# A nanobody against an MntR family transcriptional regulator

A glutamate, set on a helix among aromatic and aliphatic neighbours, is the most distinctive residue of this site on an MntR family transcriptional regulator from Lachnospiraceae. The binder is a nanobody. All structures and binding effects described here are computed, not measured.

Target sequence: MDPARGPEFRRSGKKRMRRRRQKRKAGKRTAERKRGWEMKAYETHESEENYLESILMLSIDHRNVRAIDIANMLGFSKPSVSVALKRLREEGKVEVDERGFLSLTETGLKIAQSTYEKHLVLTDVLVALGVNAYTASQDACRIEHVLSPESFSKIKEYYHAHCKVEPKV

Starting nanobody: QVQLVESGGGLVQAGGSLRLSCAASGFDLRLLSVYWYRQAPGKEREWVAAIIGIDDDTEYADSVKGRFTISRDNAKNTVYLQMNSLKPEDTAVYYCYVFTPNGYWGQGTQVTVSA

Computed backbone of the complex, before any changes:
Amino acid sequence: MDPARGPEFRRSGKKRMRRRRQKRKAGKRTAERKRGWEMKAYETHESEENYLESILMLSIDHRNVRAIDIANMLGFSKPSVSVALKRLREEGKVEVDERGFLSLTETGLKIAQSTYEKHLVLTDVLVALGVNAYTASQDACRIEHVLSPESFSKIKEYYHAHCKVEPKV
Amino acid sequence: QVQLVESGGGLVQAGGSLRLSCAASGFDLRLLSVYWYRQAPGKEREWVAAIIGIDDDTEYADSVKGRFTISRDNAKNTVYLQMNSLKPEDTAVYYCYVFTPNGYWGQGTQVTVSA
């Protein structure tokens, strides 16, 4: 099970009520419009971290990473991935070489590493609390993008003190 | 394939120093967080230190803060744990751990600190 695919699971059906919430109809009052811009900003920020994290995860085994690999991993359309990668390149977080292979800049890698650590720690903590692994991974995916550094630091303290990490043989 | 090899353990008198190494093959340690853990006889494994990200952000357990320093040499794909002012309670097998969903451990290196 791939933790990085959390926000899009079976989204075509009823799986992604959060996506429908983010696309709420514009017929509501001005207050809902303000919430709309906040939801959009949150969605954009979260999407950037998901892309950067995905590039890191695919790179762990020294794999050559292409835009199609990101699209397949995240379940996003090719045009959406292309737009996101263009923005990430303009922001100096991703590079694309002449063969189309993606790499993270120092800035992009820093963000990806932080997001990935949060994902792994949060998943393990939730499992230790009795949440099944699939649900824990999905929830970690949602939480990892919104935690403050202070809150995550405290969660890591709990993780180190209470979550057993057993060696493989 | 993937391999982590710890080295640098041994017997040292209290107040002494040791430098542990964790050398990796099959991984690029720069991409990943690397943790040190230790396990004393009859005790549960405990976290000691971590090096996170390309800027060498570091974190330490309270029991070793100010005495231990974790560092990384990307050219050698190796993470180090410099242990100064060692105490008998630092006696343990020390393990490096690469923080991934699969989790990769080395075999450990024994550190013994005599009074």

Numbering is sequential along each chain, not by an antibody scheme. The glutamate is target Glu117. Each step makes substitutions in the running best nanobody and is compared with it.

## The Glu117 helix and its flanks

Step 1 makes F99H in CDR3, and the variant is predicted to bind better than the starting design. Phe99 packs against target Glu117, Leu120, Val121 and Tyr159. His99 still touches Leu120 and Tyr159 but also hydrogen-bonds to target Glu117, Asp124 and Tyr159, while binder Ser33 gains a bond to Glu117. A polar ring probably suits this partly charged patch. F99H is kept.

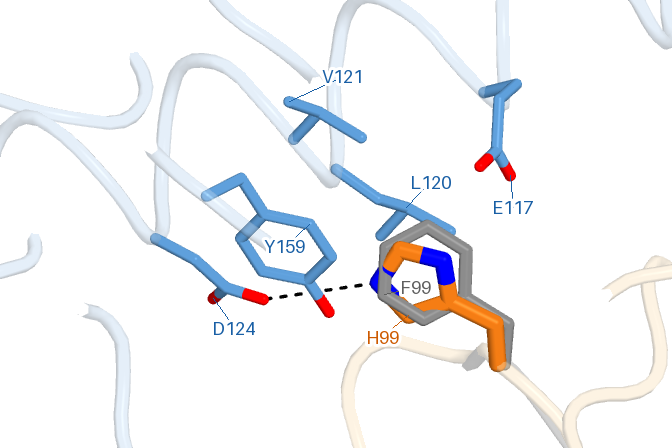
F99H beside target Glu117, Leu120, Asp124 and Tyr159, with the old side chain gray, the new one orange and target residues blue. Each close-up shows one of several predicted models, with close polar atoms joined by dashes; a bond that most other predictions lack is treated as absent in the text.

Step 2 combines L32R in CDR1 with Y97W in CDR3, and predicted binding is far weaker. Leu32 rests on target Ile60 and Tyr97 on target Val165, but the variant cannot be placed reliably. Either a charge or a larger ring might fit these nonpolar contacts poorly. Both are dropped.

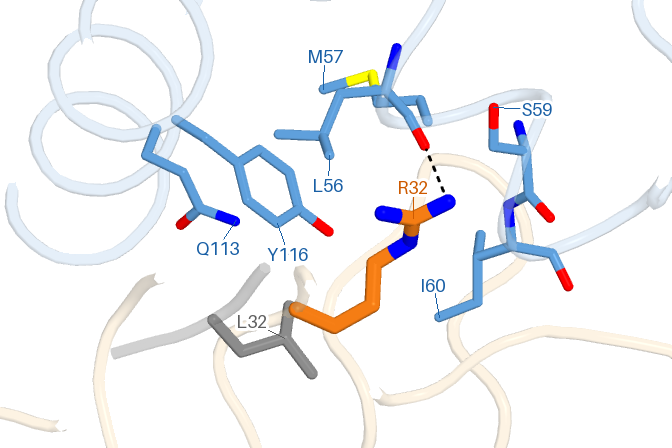
L32R near target Leu56, Ile60 and Tyr116.

Step 3 pairs R30Q in CDR1 with Y97F, and computed affinity decreases. Gln30 retains the backbone hydrogen bond to target Gln113, and Phe97 still meets target Val165, so neither local contact explains the decline. Elsewhere, binder Ser33 and Tyr35 lose their bonds to target Glu117. Neither substitution stays.

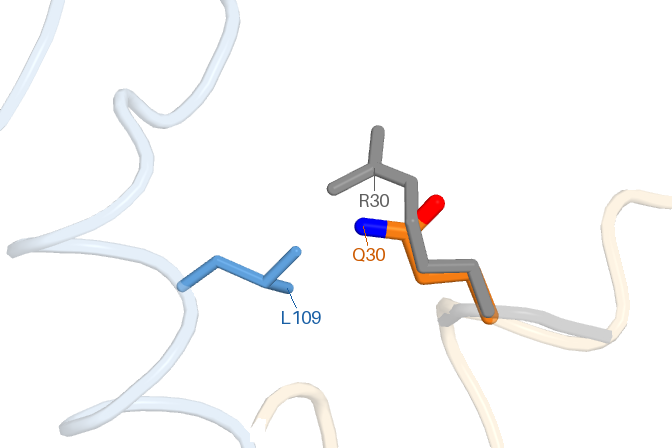
R30Q beside target Leu109.

## CDR2 and the neighbouring loops

Step 4 makes D55R in CDR2 and T100V in CDR3, and the running best is by far the better predicted binder. Asp55 forms a salt bridge with target Lys110, while Thr100 only grazes target Tyr116 and Leu120. The variant has no dependable binding mode. Facing lysine with arginine is a plausible cause, though T100V may contribute. Both are discarded.

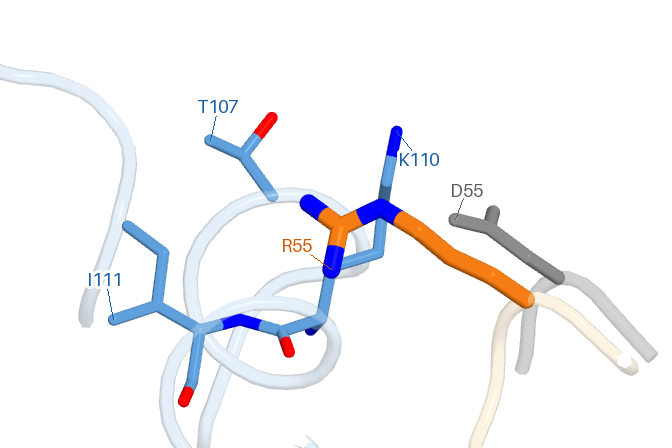
D55R, laid onto the earlier pose, near target Thr107, Lys110 and Ile111.

Step 5 introduces I52L in CDR2 with T100L and N102F in CDR3, and the variant is expected to bind much less tightly. Beforehand, Ile52 packs on target Glu117, Thr100 makes little contact, and the Asn102 backbone bonds to target Lys168. No convincing complex emerges, leaving the cause unresolved. None is retained.

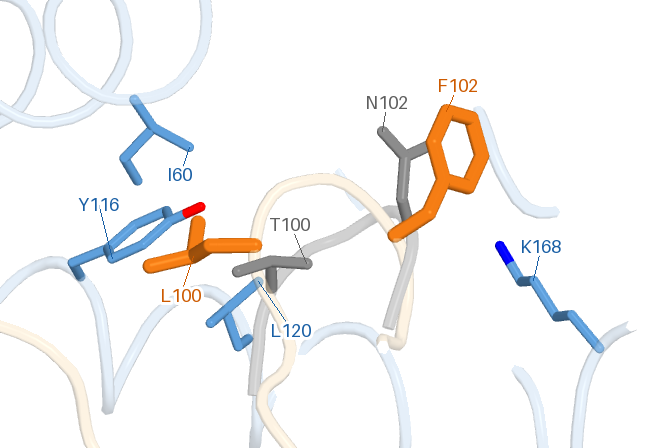
T100L and N102F, laid onto the earlier pose, near target Ile60, Tyr116, Leu120 and Lys168.

Step 6 joins L31F in CDR1 to G53L in CDR2, and modelled affinity falls sharply. Phe31 keeps leucine's packing on target Leu56 and Leu109, and Leu53 presses on target Gln113, which glycine hardly touches. However, binder residues 31 and 54 both lose their backbone bonds to Gln113, suggesting that added bulk displaces the loops. The pair is dropped.

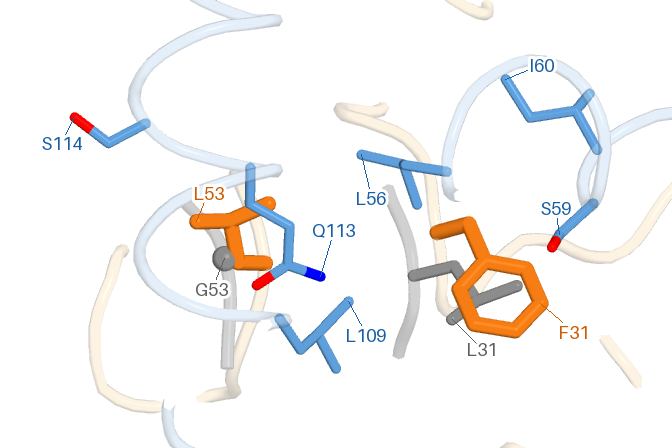
L31F and G53L around target Leu56, Leu109 and Gln113.

Step 7 makes V34I in CDR1, I52V in CDR2 and P101I in CDR3, and the prediction favors the variant. Position 34 has no stable target contact either way, and Val52 gives up the packing on target Glu117. Ile101 keeps proline's contacts with target Tyr116 and Leu120, reaches His119, and adds backbone bonds to Tyr116 and Lys168. Binder Asp28 gains a backbone bond to target His62, while binder His99 loses target Asp124. This step cannot apportion the credit, and all three substitutions carry forward.

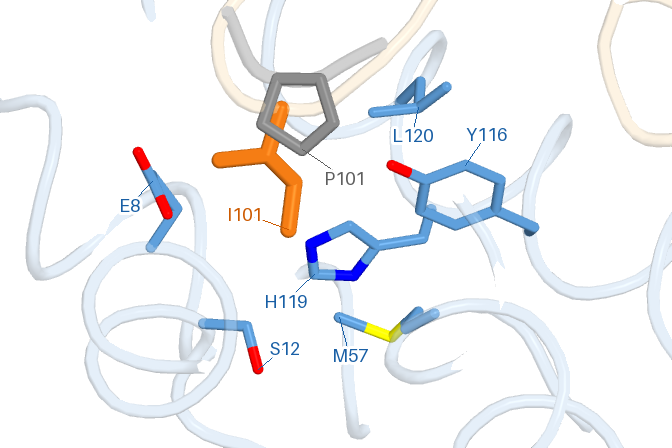
P101I beside target Tyr116, His119 and Leu120.

## The face from Ile60 to Glu117

Step 8 makes L32F, and the variant is predicted to bind more tightly. Leu32 reaches only target Ile60, whereas Phe32 spans Leu56, Ser59, Ile60 and Tyr116. Binder Val2 also settles against Ile60. The broad ring appears to cover this largely hydrophobic patch more completely. L32F joins the running best.

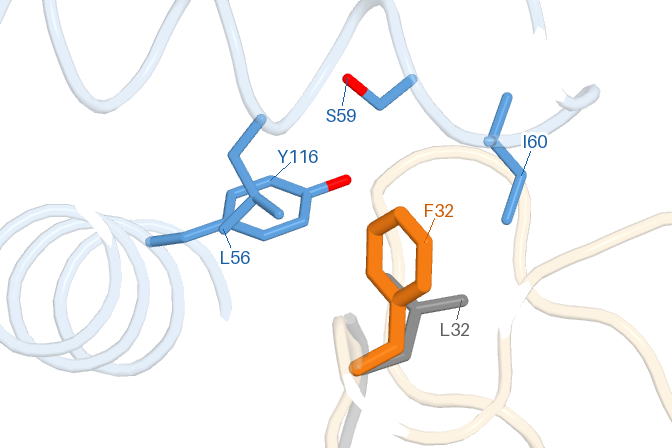
L32F among target Leu56, Ser59, Ile60 and Tyr116.

Step 9 combines Y35E in CDR1 with I54P in CDR2, and expected affinity drops steeply. Tyr35 hydrogen-bonds to target Glu117 and Lys156 and packs on His160. Ile54 lies on target Glu106, Leu109 and Lys110, its backbone bonded to Gln113. The variant's placement is uncertain, but glutamate removes an aromatic surface and proline may distort the loop. Neither is kept.

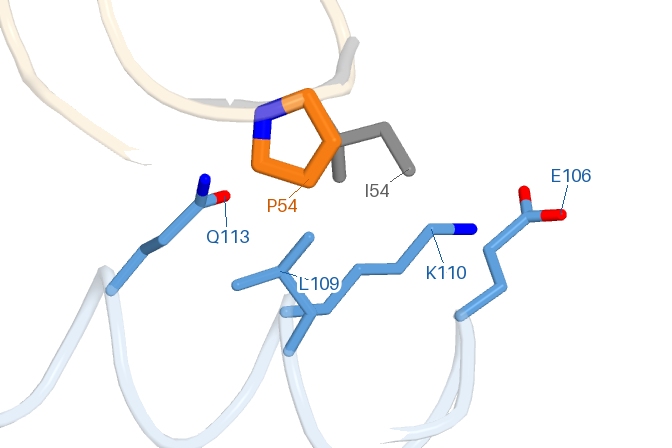
I54P, laid onto the earlier pose, near target Glu106, Leu109, Lys110 and Gln113.

Step 10 makes G53A alone, and the running best is the better predicted binder. The new methyl group packs on target Gln113, but binder Phe32 loses target Ser59, and binder Ser33 and Tyr35 lose target Glu117. Together with step 6, this suggests little room for a side chain here. Gly53 stays.

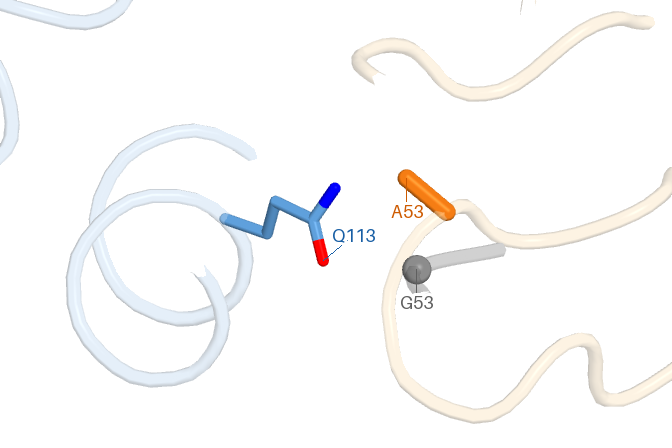
G53A beside target Gln113.

Step 11 makes H99N, and the variant binds less tightly in the model. Asn99 still touches target Leu120 but lacks histidine's hydrogen bonds to Glu117 and Tyr159. Binder Ser33 and Tyr35 also release Glu117. Polarity alone seems insufficient, and the ring's reach probably matters too. His99 stays.

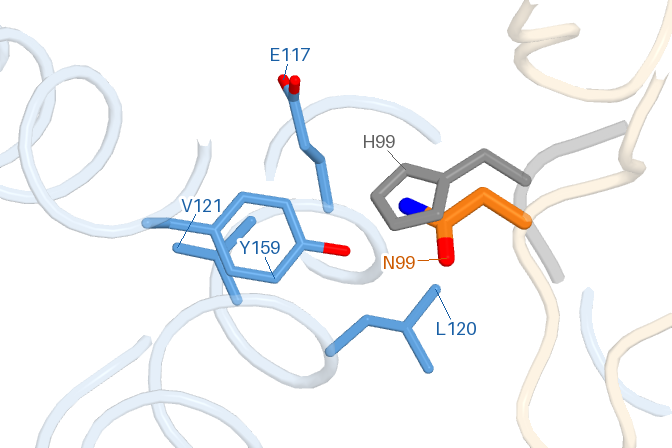
H99N near target Glu117, Leu120, Val121 and Tyr159.

## CDR1 and the tip of CDR3

Step 12 pairs F32I with N102F, and predicted affinity decreases greatly. Ile32 holds only target Ile60, giving up Leu56, Ser59 and Tyr116. Phe102 makes a backbone bond to target Lys168, which Asn102 merely brushes, but binder Ile101 loses target Leu120. Reduced coverage at position 32 fits step 8, although N102F may share responsibility. Both are dropped.

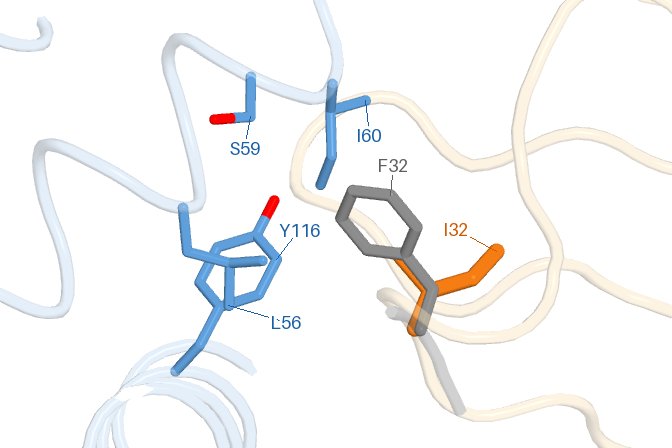
F32I near target Leu56, Ser59, Ile60 and Tyr116.

Step 13 makes D28V in CDR1, I54V and I101P, and the computed comparison strongly favors the running best. Val28 keeps the backbone bond to target His62 and adds packing there, while the shorter Val54 loses target Glu106. Pro101 trades the backbone bond to target Tyr116 for one to Lys168, and binder Val2 and Phe27 leave target Ile60. None carries forward.

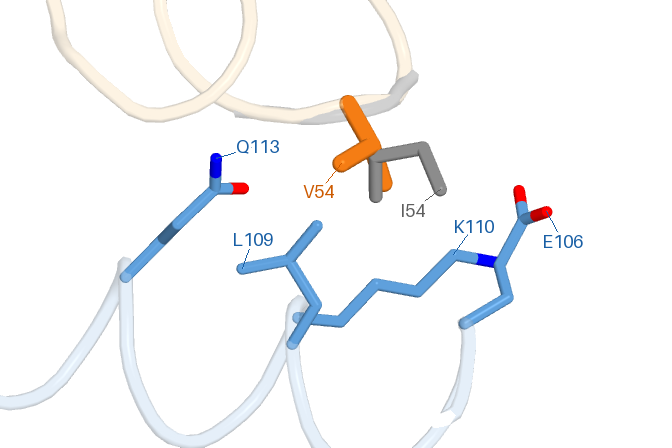
I54V beside target Glu106, Leu109, Lys110 and Gln113.

Step 14 makes I101P alone, and predicted binding is far weaker. Pro101 packs on target Tyr116 and Leu120, but the backbone bond to Tyr116 disappears, plausibly because proline has no amide hydrogen to donate. Binder Val2 also loses target Ile60, and binder Phe32 loses target Ser59. This substitution could account for the decline in step 13, and it points to P101I as a contributor in step 7. Ile101 stays.

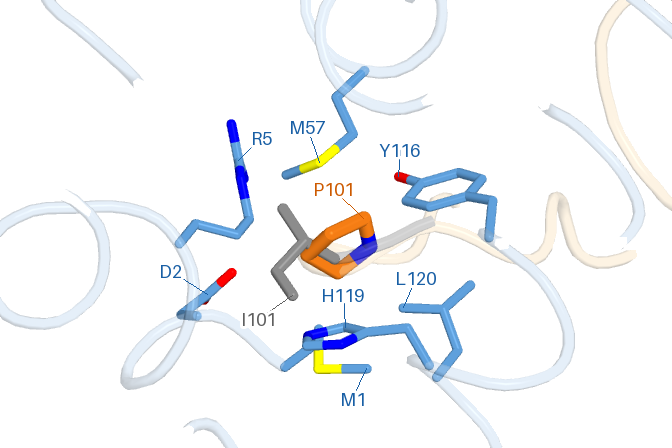
I101P near target Tyr116, His119 and Leu120.

Step 15 combines R30Y and S33D in CDR1, and modelled affinity increases. Tyr30 keeps the backbone bond to target Gln113 and adds packing on Leu109. Asp33 replaces serine's hydrogen bond to target Glu117 with a nearby like charge, and binder Tyr35 and His99 lose their bonds to Glu117 too. The new packing may outweigh these losses, but neither substitution is tested alone. Both are kept.

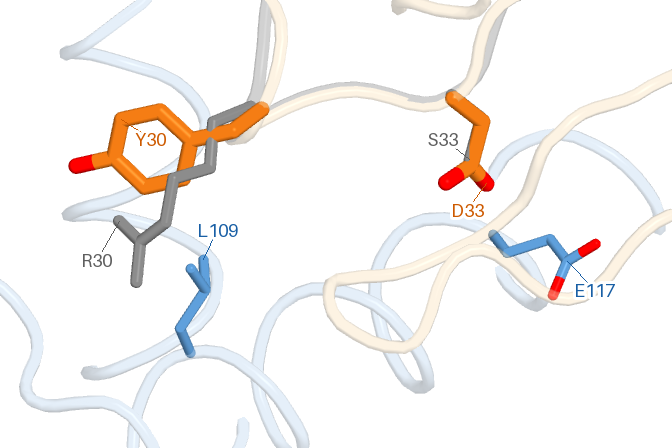
R30Y and S33D beside target Leu109 and Glu117.

## The whole interface

The best design overall carries R30Y, L32F, S33D, V34I, I52V, F99H and P101I. It is predicted to bind far better than the start, with a confidently modelled interface.

Final nanobody: QVQLVESGGGLVQAGGSLRLSCAASGFDLYLFDIYWYRQAPGKEREWVAAIVGIDDDTEYADSVKGRFTISRDNAKNTVYLQMNSLKPEDTAVYYCYVHTINGYWGQGTQVTVSA

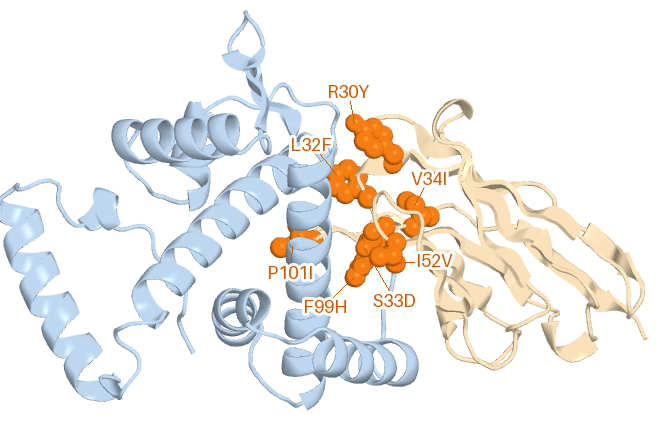
The final complex, with the target pale blue, the binder pale orange and side chains that differ from the start shown as orange spheres.

## What this target wants

The predictions favor hydrophobic coverage supported by backbone hydrogen bonds. The clearest preferences are phenylalanine at binder position 32, over target Leu56, Ile60 and Tyr116; histidine at 99, against target Leu120 and Tyr159; isoleucine rather than proline at 101, beside target Tyr116; and glycine at 53.

Binder Tyr30, Leu31 and Ile54 supply nonpolar packing on target Leu109 and backbone bonds to Gln113. Binder Tyr35 and Trp47 cover target His160, and binder Tyr37, Tyr97 and Trp105 cover target Val165. Binder Glu44, Asp55 and Glu59 pair with target Lys164, Lys110 and Lys156, respectively. Hydrogen bonds to target Glu117 appear dispensable, since the best design has none.

The predictions argue against a side chain at binder position 53, asparagine at 99 and proline at 101. Arginine at 32 or 55, glutamate at 35, proline at 54, aliphatic residues at 100 and phenylalanine at 102 also warrant caution, though each appears only in combination with other substitutions.